# An antibody Fv against HUB1

The starting design is an antibody Fv that sits across the strands and a neighbouring helix of the ubiquitin-like modifier HUB1 from Dothideomycetes. All structures and binding effects here come from computation, not experiment.

Target: MIIVTVNDRLGTKAQIPCLASDSVKAFKAMVAAHIGRAPHEIMLKRQGERPFKDVLSLEDYGVSHGVQLDLELDTGD

Starting design: VH: QVQLVQSGAEVKKPGASVKVSCKAFGYTFTNYYIHWVRQAPGQGLEWVGWIDPGRGETRYAQKFQGRVTMTRDTSISTAYMELSRLRSDDTAVYYCARLDRTLAFSLGSWGQGTMVTVSS VL: DIQMTQSPSSVSASVGDRVTIACQASQYVRFFLNWYQQRPGKAPQLLIYAAIILASGVPSRFSGSGSGTDFTLTINSLQPEDFATYYCQQNSKLPWTFGGGTKLEIK

Modelled complex:
Amino acid sequence: MIIVTVNDRLGTKAQIPCLASDSVKAFKAMVAAHIGRAPHEIMLKRQGERPFKDVLSLEDYGVSHGVQLDLELDTGD
Amino acid sequence: QVQLVQSGAEVKKPGASVKVSCKAFGYTFTNYYIHWVRQAPGQGLEWVGWIDPGRGETRYAQKFQGRVTMTRDTSISTAYMELSRLRSDDTAVYYCARLDRTLAFSLGSWGQGTMVTVSS
Amino acid sequence: DIQMTQSPSSVSASVGDRVTIACQASQYVRFFLNWYQQRPGKAPQLLIYAAIILASGVPSRFSGSGSGTDFTLTINSLQPEDFATYYCQQNSKLPWTFGGGTKLEIK
Repeated sequence: MIIVTVNDRLGTKAQIPCLASDSVKAFKAMVAAHIGRAPHEIMLKRQGERPFKDVLSLEDYGVSHGVQLDLELDTGD
Repeated sequence: QVQLVQSGAEVKKPGASVKVSCKAFGYTFTNYYIHWVRQAPGQGLEWVGWIDPGRGETRYAQKFQGRVTMTRDTSISTAYMELSRLRSDDTAVYYCARLDRTLAFSLGSWGQGTMVTVSS
Repeated sequence: DIQMTQSPSSVSASVGDRVTIACQASQYVRFFLNWYQQRPGKAPQLLIYAAIILASGVPSRFSGSGSGTDFTLTINSLQPEDFATYYCQQNSKLPWTFGGGTKLEIK
């Protein structure tokens, strides 16, 4: 088990228990359910990077215990 | 210190409504969801629903849909749960609890509970 | 809905004993499993979150283990203040559901 921190635009950080082998799709579905959103309404990324692709895993992006990710709404910025 | 203080015990007849209050202290009320959980005498815990005090958005367990309304008054940092068309199996202690995202969305702080007794 | 099954429903033990309480989810809940302690006449209190993490101020004699569907709460060296009912709870999928509880009685 690893803990990944997800920072939303409200500045409140959520701590999410998961596996490094989890797909981005599965991780987004879990986060979305806890914030009352559909998975397609959110994007995960690091600051200044492109959104994570759903088909890849967290470990494919080098996500490990204690990593912070940014959560953004998919509103067509 | 985070504290949730609930309104006092209520005795109601079947068919009536009850409104329980939950006043928050020691944190920014609008930043944390409030969940409601009930416990019938001698029984376990049952989730009723949640309210986002910042936006007023709610979600209810299906068995309460149409009978429960959760509201809040941000000016006094207070959440409310109203249950209508009461019946005897609604007799329970009703708890409010604060959702904490830093505790993996667990319920880290609980009110003291409000006993609601429904009897003819 | 995800059903949470606790066993045993009650246990009687002596001070200093090791007690183990089991919790089973009817569906995969990953690590979204919490344990609450409820003393008689009091509100529940968070004991463990994310299956294994002790809440602040919880004594180290408490530990959680498991993931997915099978979870365990262990109390090492039972103390008189541990006399309470223990509930597991999943927060993976709405509606959130609790186990039926395990009442711990101290001889």

H: and L: mark the binder's heavy and light chains, and target residues have no prefix. Numbering runs sequentially along each chain.

In CDR-H3, H:Arg101 lies along the target strand carrying Ala14 and Gln15, while H:Phe105 sits between that strand and the helix. The light chain covers Met1, Pro17 and their surroundings, and reaches Met30 and His34 on the helix.

## Design 1

Problem: What do H:F105Q and L:F31L do together?

Solution: Computed binding goes down sharply. H:Phe105 rested against Ala14, Ile16 and His34, and L:Phe31 in CDR-L1 against Met1, Pro17, Cys18 and Leu19. Without both rings there is no reliable pose, though this design cannot apportion the blame.

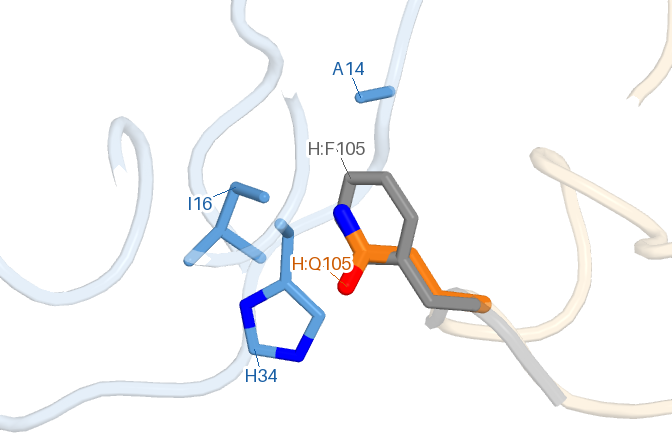
H:F105Q laid onto the earlier pose, with the old side chain gray, the new one orange, and target Ala14, Ile16 and His34 blue. Dashes in these pictures mark polar contacts in a single prediction; the text counts only contacts that most of the models share.

## Design 2

Problem: How does H:F105V fare?

Solution: It is predicted to be very damaging, and the binder's placement becomes uncertain. Valine is hydrophobic but probably too short to span the gap from Ala14 and Ile16 to His34.

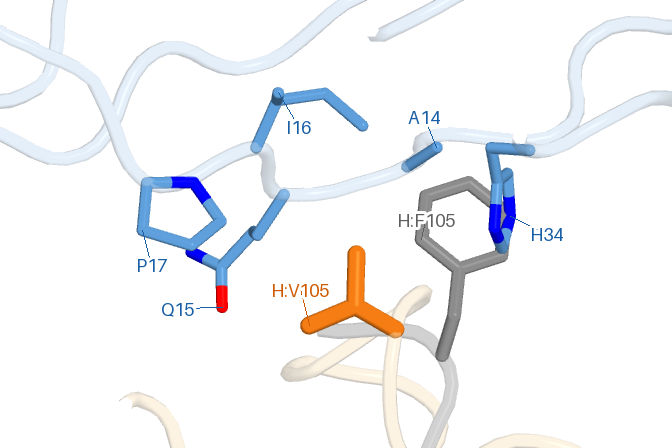
H:F105V with target Ala14, Ile16 and His34.

## Design 3

Problem: What follows from L:F32W in CDR-L1?

Solution: Predicted affinity is higher, making this the best design so far. Phenylalanine touched Pro17, Met30 and His34. Tryptophan trades Met30 for Ile16, and L:Arg30 gains contact with Leu19. The larger ring may better fill the space between strand and helix. L:Trp32 is carried forward.

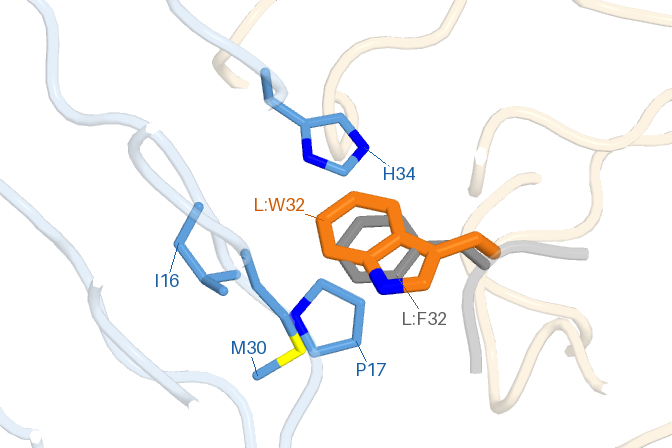
L:F32W with target Ile16, Pro17, Met30 and His34.

## Design 4

Problem: What is the effect of H:R101F?

Solution: It is expected to hurt greatly, and no dependable pose emerges. Arginine made a salt bridge to Asp8, lay against Thr12 and Ala14, and shared a backbone hydrogen bond with Gln15. A rigid, uncharged ring may fit this partly polar site poorly.

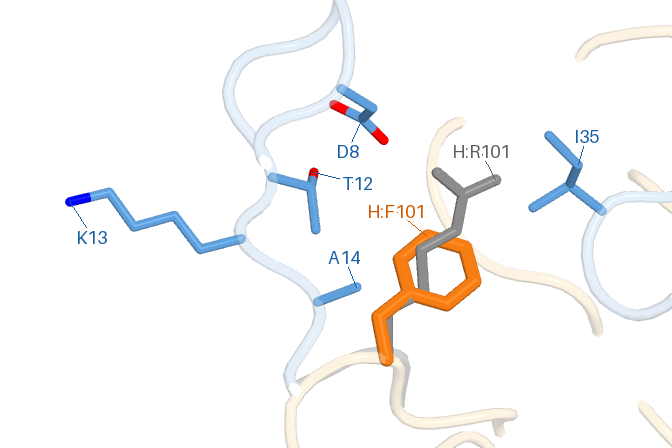
H:R101F with target Asp8, Thr12 and Ala14.

## Design 5

Problem: How do H:R55K and L:A50Q change binding?

Solution: Predicted affinity is much lower, with the pose unresolved. H:Arg55 in CDR-H2 lay near the like-charged Arg37, and lysine keeps that charge. L:Ala50 in CDR-L2 sat against Pro17, where glutamine may lack room. Neither replacement is tested alone.

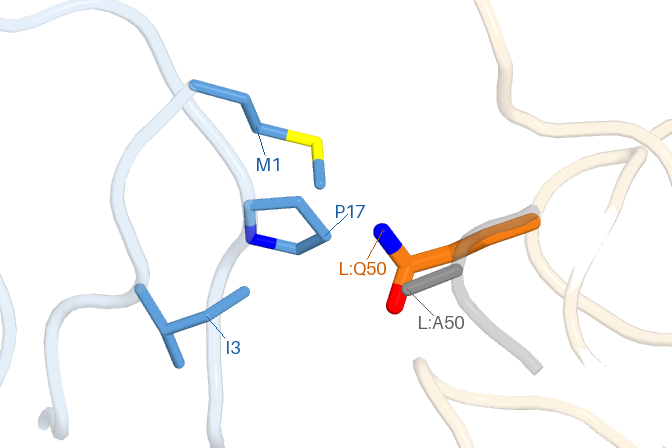
L:A50Q with target Met1, Ile3 and Pro17.

## Design 6

Problem: What happens with H:F105I?

Solution: Computed binding falls steeply. In the best design so far, the ring touches Ala14, Ile16, His34 and Ile35, whereas isoleucine yields no trustworthy pose. Hydrophobicity alone seems insufficient without a flat ring.

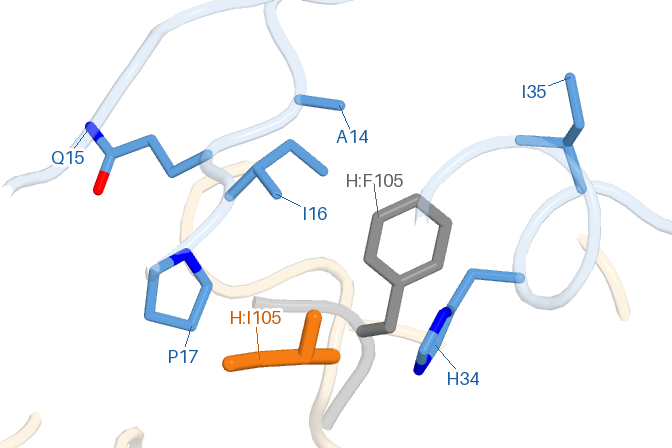
H:F105I laid onto the earlier pose, with target Ala14, Ile16, His34 and Ile35.

## Design 7

Problem: What does L:F31I do?

Solution: This replacement is predicted to be severely damaging, leaving the docking in doubt. Phenylalanine covered Met1, Pro17, Cys18 and Leu19, a nonpolar patch probably too broad for isoleucine.

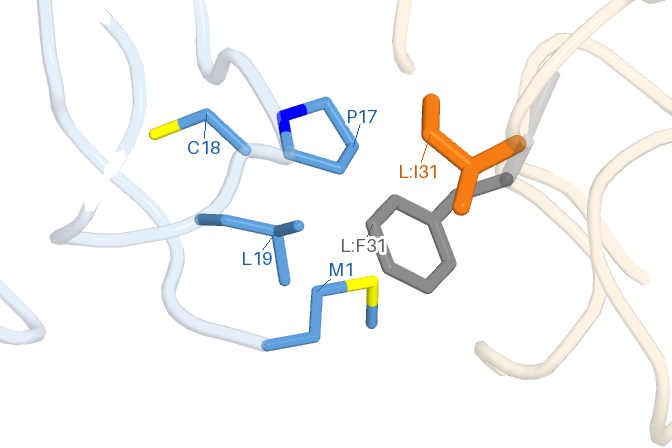
L:F31I with target Met1, Pro17, Cys18 and Leu19.

## Design 8

Problem: How does L:F31V compare with the best design so far?

Solution: Predicted affinity is far lower, again without a reliable pose. Valine is smaller still, which supports the inference that this patch needs a wide side chain.

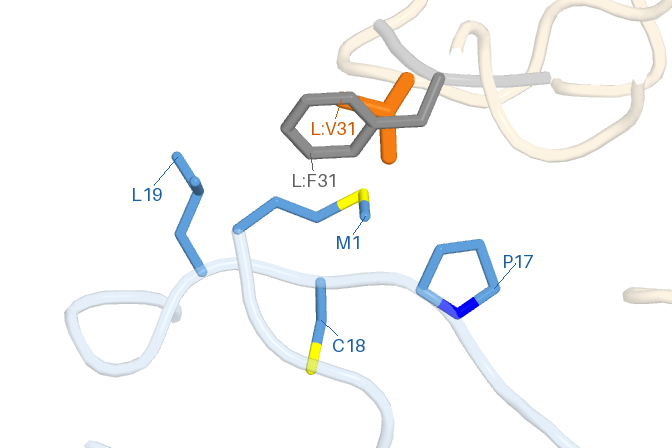
L:F31V with target Met1, Pro17, Cys18 and Leu19.

## Design 9

Problem: What comes of pairing H:E57Y with H:R101L?

Solution: The pair is expected to hurt. Neither H:Glu57 nor H:Tyr57, in CDR-H2, touches the target consistently. H:Leu101 keeps the contacts with Thr12, Ala14 and Gln15 but loses the Asp8 salt bridge, a possible source of the cost.

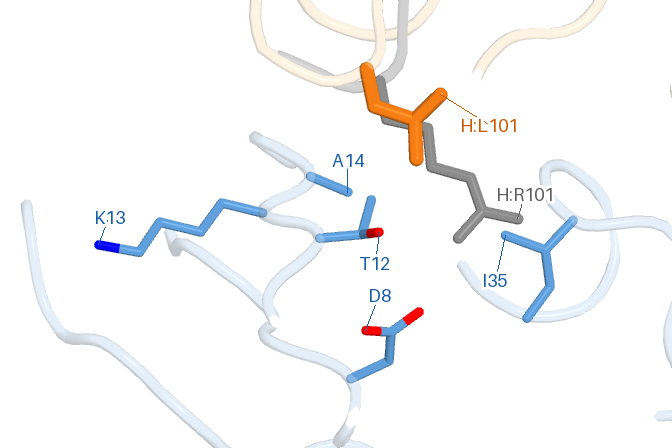
H:R101L with target Asp8, Thr12 and Ala14.

## Design 10

Problem: What is the result of L:N91L in CDR-L3?

Solution: Computed binding goes far down, and the pose is uncertain. Asparagine made a hydrogen bond to His34 involving backbone. Bulkier, nonpolar leucine may disturb that arrangement.

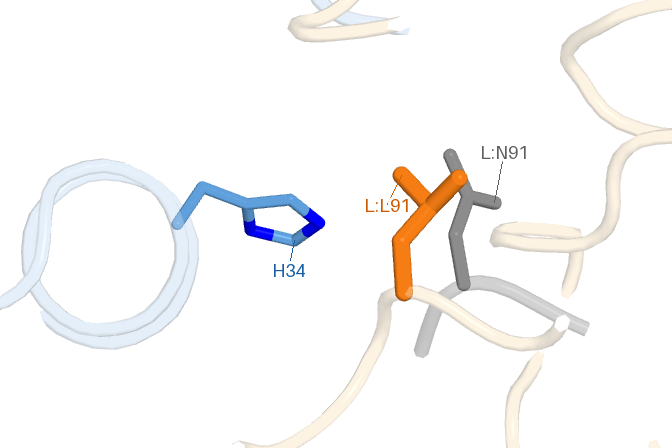
L:N91L with target His34.

## Design 11

Problem: How does H:G56D in CDR-H2 fare?

Solution: It is predicted to be tolerated, with little change, and is not kept. Neither glycine nor aspartate makes lasting contact with the target, which probably explains the indifference.

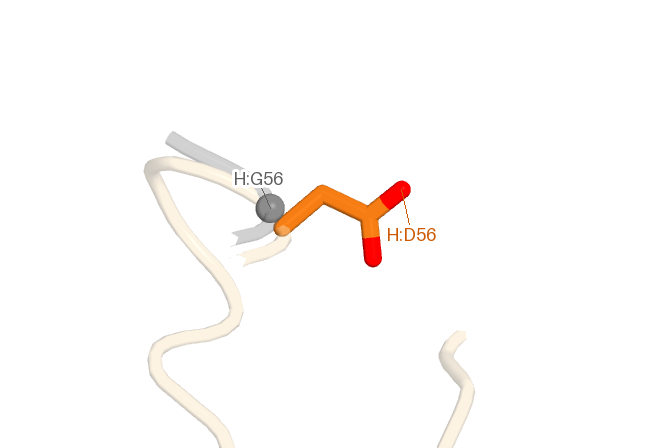
H:G56D, with no target residue near enough to draw.

## Design 12

Problem: What does H:R101L do alone?

Solution: Predicted affinity is much lower. Leucine again retains Thr12, Ala14 and the Gln15 hydrogen bond while giving up Asp8. The loss exceeds that of design 9, suggesting that H:E57Y softens it, though the contacts do not show how.

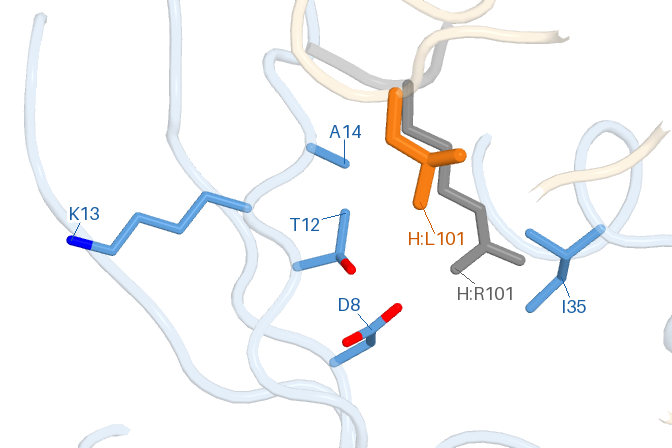
H:R101L with target Asp8, Thr12 and Ala14.

## Design 13

Problem: What happens when H:F105L accompanies L:N91G?

Solution: Together they are expected to hurt badly, and no credible pose results. Both original residues met His34. Leucine removes the ring and glycine may loosen CDR-L3, but their effects cannot be separated.

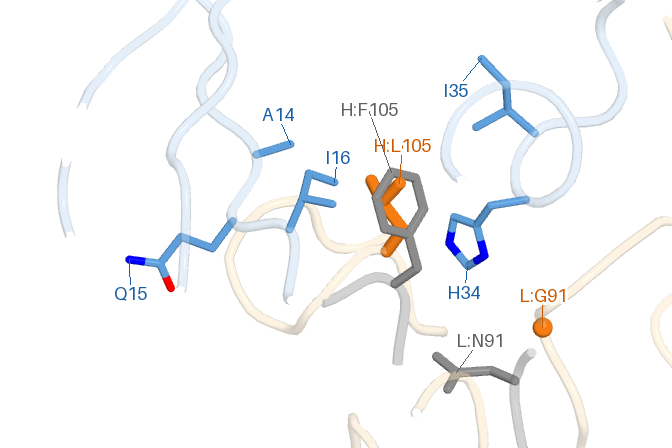
H:F105L and L:N91G with target Ala14, Ile16, His34 and Ile35.

## Design 14

Problem: What is the joint effect of L:R30G and L:S92F?

Solution: Computed binding stays about level, and neither is kept. Glycine gives up L:Arg30's salt bridge to Asp22 and its contacts with Leu19 and Met30. In CDR-L3, L:Ser92 only grazed His34, whereas phenylalanine rests on Met30. A gain may offset a loss, or both may be small.

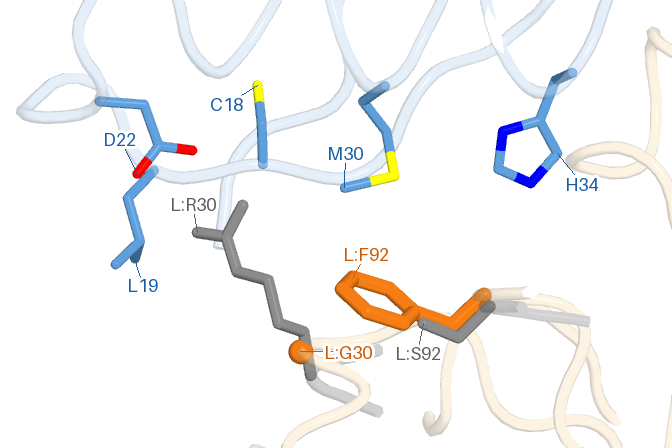
L:R30G and L:S92F with target Leu19, Asp22, Met30 and His34.

## Design 15

Problem: How does H:F105Q fare by itself?

Solution: It is predicted to be highly damaging, with no settled pose even though L:Phe31 is present. A flexible, polar amide seems a poor substitute for the ring among Ala14, Ile16, His34 and Ile35.

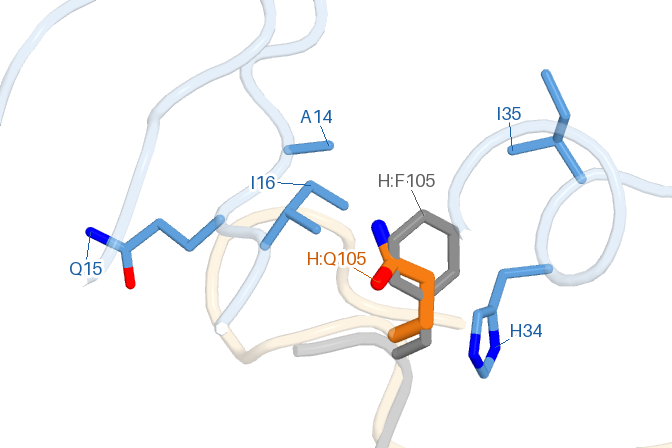
H:F105Q with target Ala14, Ile16, His34 and Ile35.

## Design 16

Problem: What follows from L:S92Y?

Solution: It is expected to help, and joins L:Trp32 in the best design so far. Tyrosine, like serine, only brushes His34. Elsewhere, H:Thr102 gains contact with Lys13 and L:Arg30 leaves Leu19. The binder may shift a little, but tyrosine's own contacts do not explain the gain.

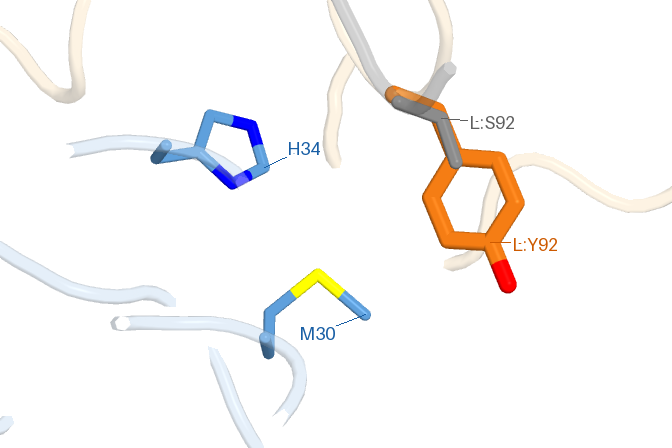
L:S92Y with target Met30 and His34.

## Design 17

Problem: What does H:R101Y do?

Solution: Predicted affinity is lower, so arginine stays. In the best design so far, it touches Ala14 and Ile35 and bonds to Gln15, without the Asp8 salt bridge. Tyrosine keeps Ala14 and Gln15 but exchanges Ile35 for Thr12. H:Thr102 also loses Lys13, while L:Ala50 gains Met1. Arginine's reach and flexibility may therefore matter as well as its charge.

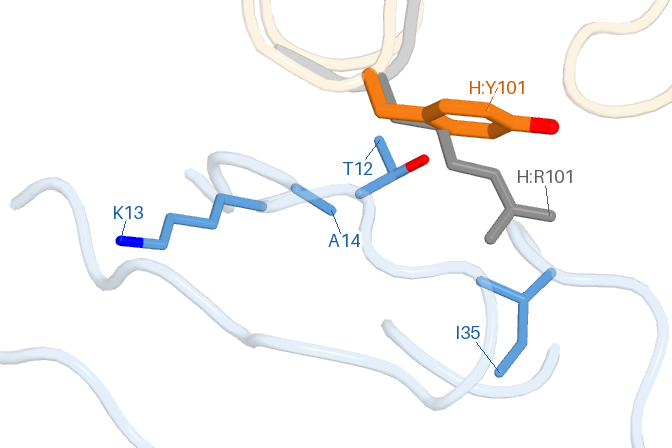
H:R101Y with target Thr12, Lys13, Ala14 and Ile35.

## Design 18

Problem: What do H:Y33R and L:Y92N do together?

Solution: Computed binding goes up, and both are kept. In CDR-H1, H:Tyr33 skimmed Ile35, while arginine lightly meets His34, Ile35 and Gly36. L:Asn92 grazes His34 as tyrosine did. A positive charge may suit the helix's C-terminal end, but such faint contacts establish no cause, and neither replacement can take sole credit.

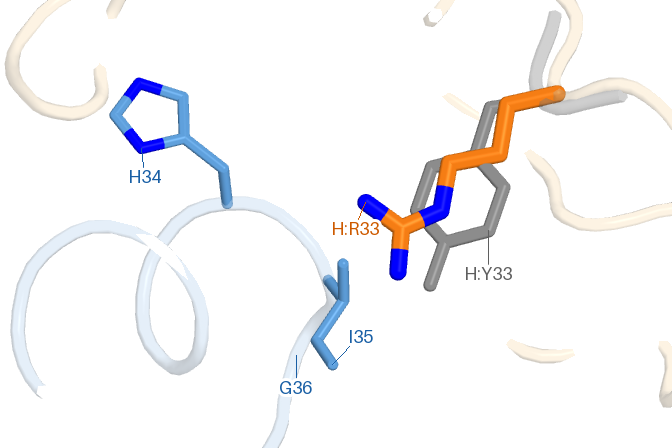
H:Y33R with target His34, Ile35 and Gly36.

## The resulting design

Design 18 is the best overall, with a confidently modelled interface and much higher predicted affinity than the start. Its net replacements are H:Y33R, L:F32W and L:S92N.

Final design: VH: QVQLVQSGAEVKKPGASVKVSCKAFGYTFTNYRIHWVRQAPGQGLEWVGWIDPGRGETRYAQKFQGRVTMTRDTSISTAYMELSRLRSDDTAVYYCARLDRTLAFSLGSWGQGTMVTVSS VL: DIQMTQSPSSVSASVGDRVTIACQASQYVRFWLNWYQQRPGKAPQLLIYAAIILASGVPSRFSGSGSGTDFTLTINSLQPEDFATYYCQQNNKLPWTFGGGTKLEIK

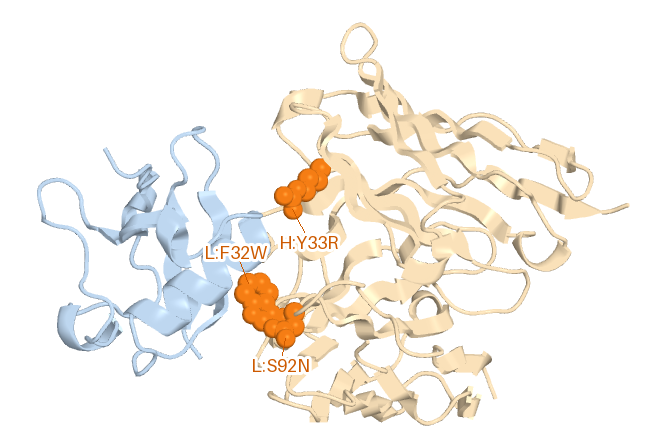
The whole final complex, with the target pale blue, the binder pale orange, and side chains that differ from the start as orange spheres.

## What HUB1 wants from a binder

The predictions favor aromatic rings on the largely nonpolar surface between strand and helix: H:Phe105 against Ala14, His34 and Ile35, L:Phe31 over Met1 and Pro17 to Leu19, and L:Trp32 against Ile16, Pro17 and His34.

Around these, they favor a long, flexible H:Arg101 along the strand and a polar L:Asn91 beside His34. A small residue like L:Ala50 may also matter, though the evidence comes from a paired replacement. There appears to be more freedom at H:33, H:56, L:30 and L:92.

For predicted affinity, avoid trading either phenylalanine for a smaller, nonaromatic side chain, replacing H:Arg101 with leucine or a ring, or putting leucine at L:91.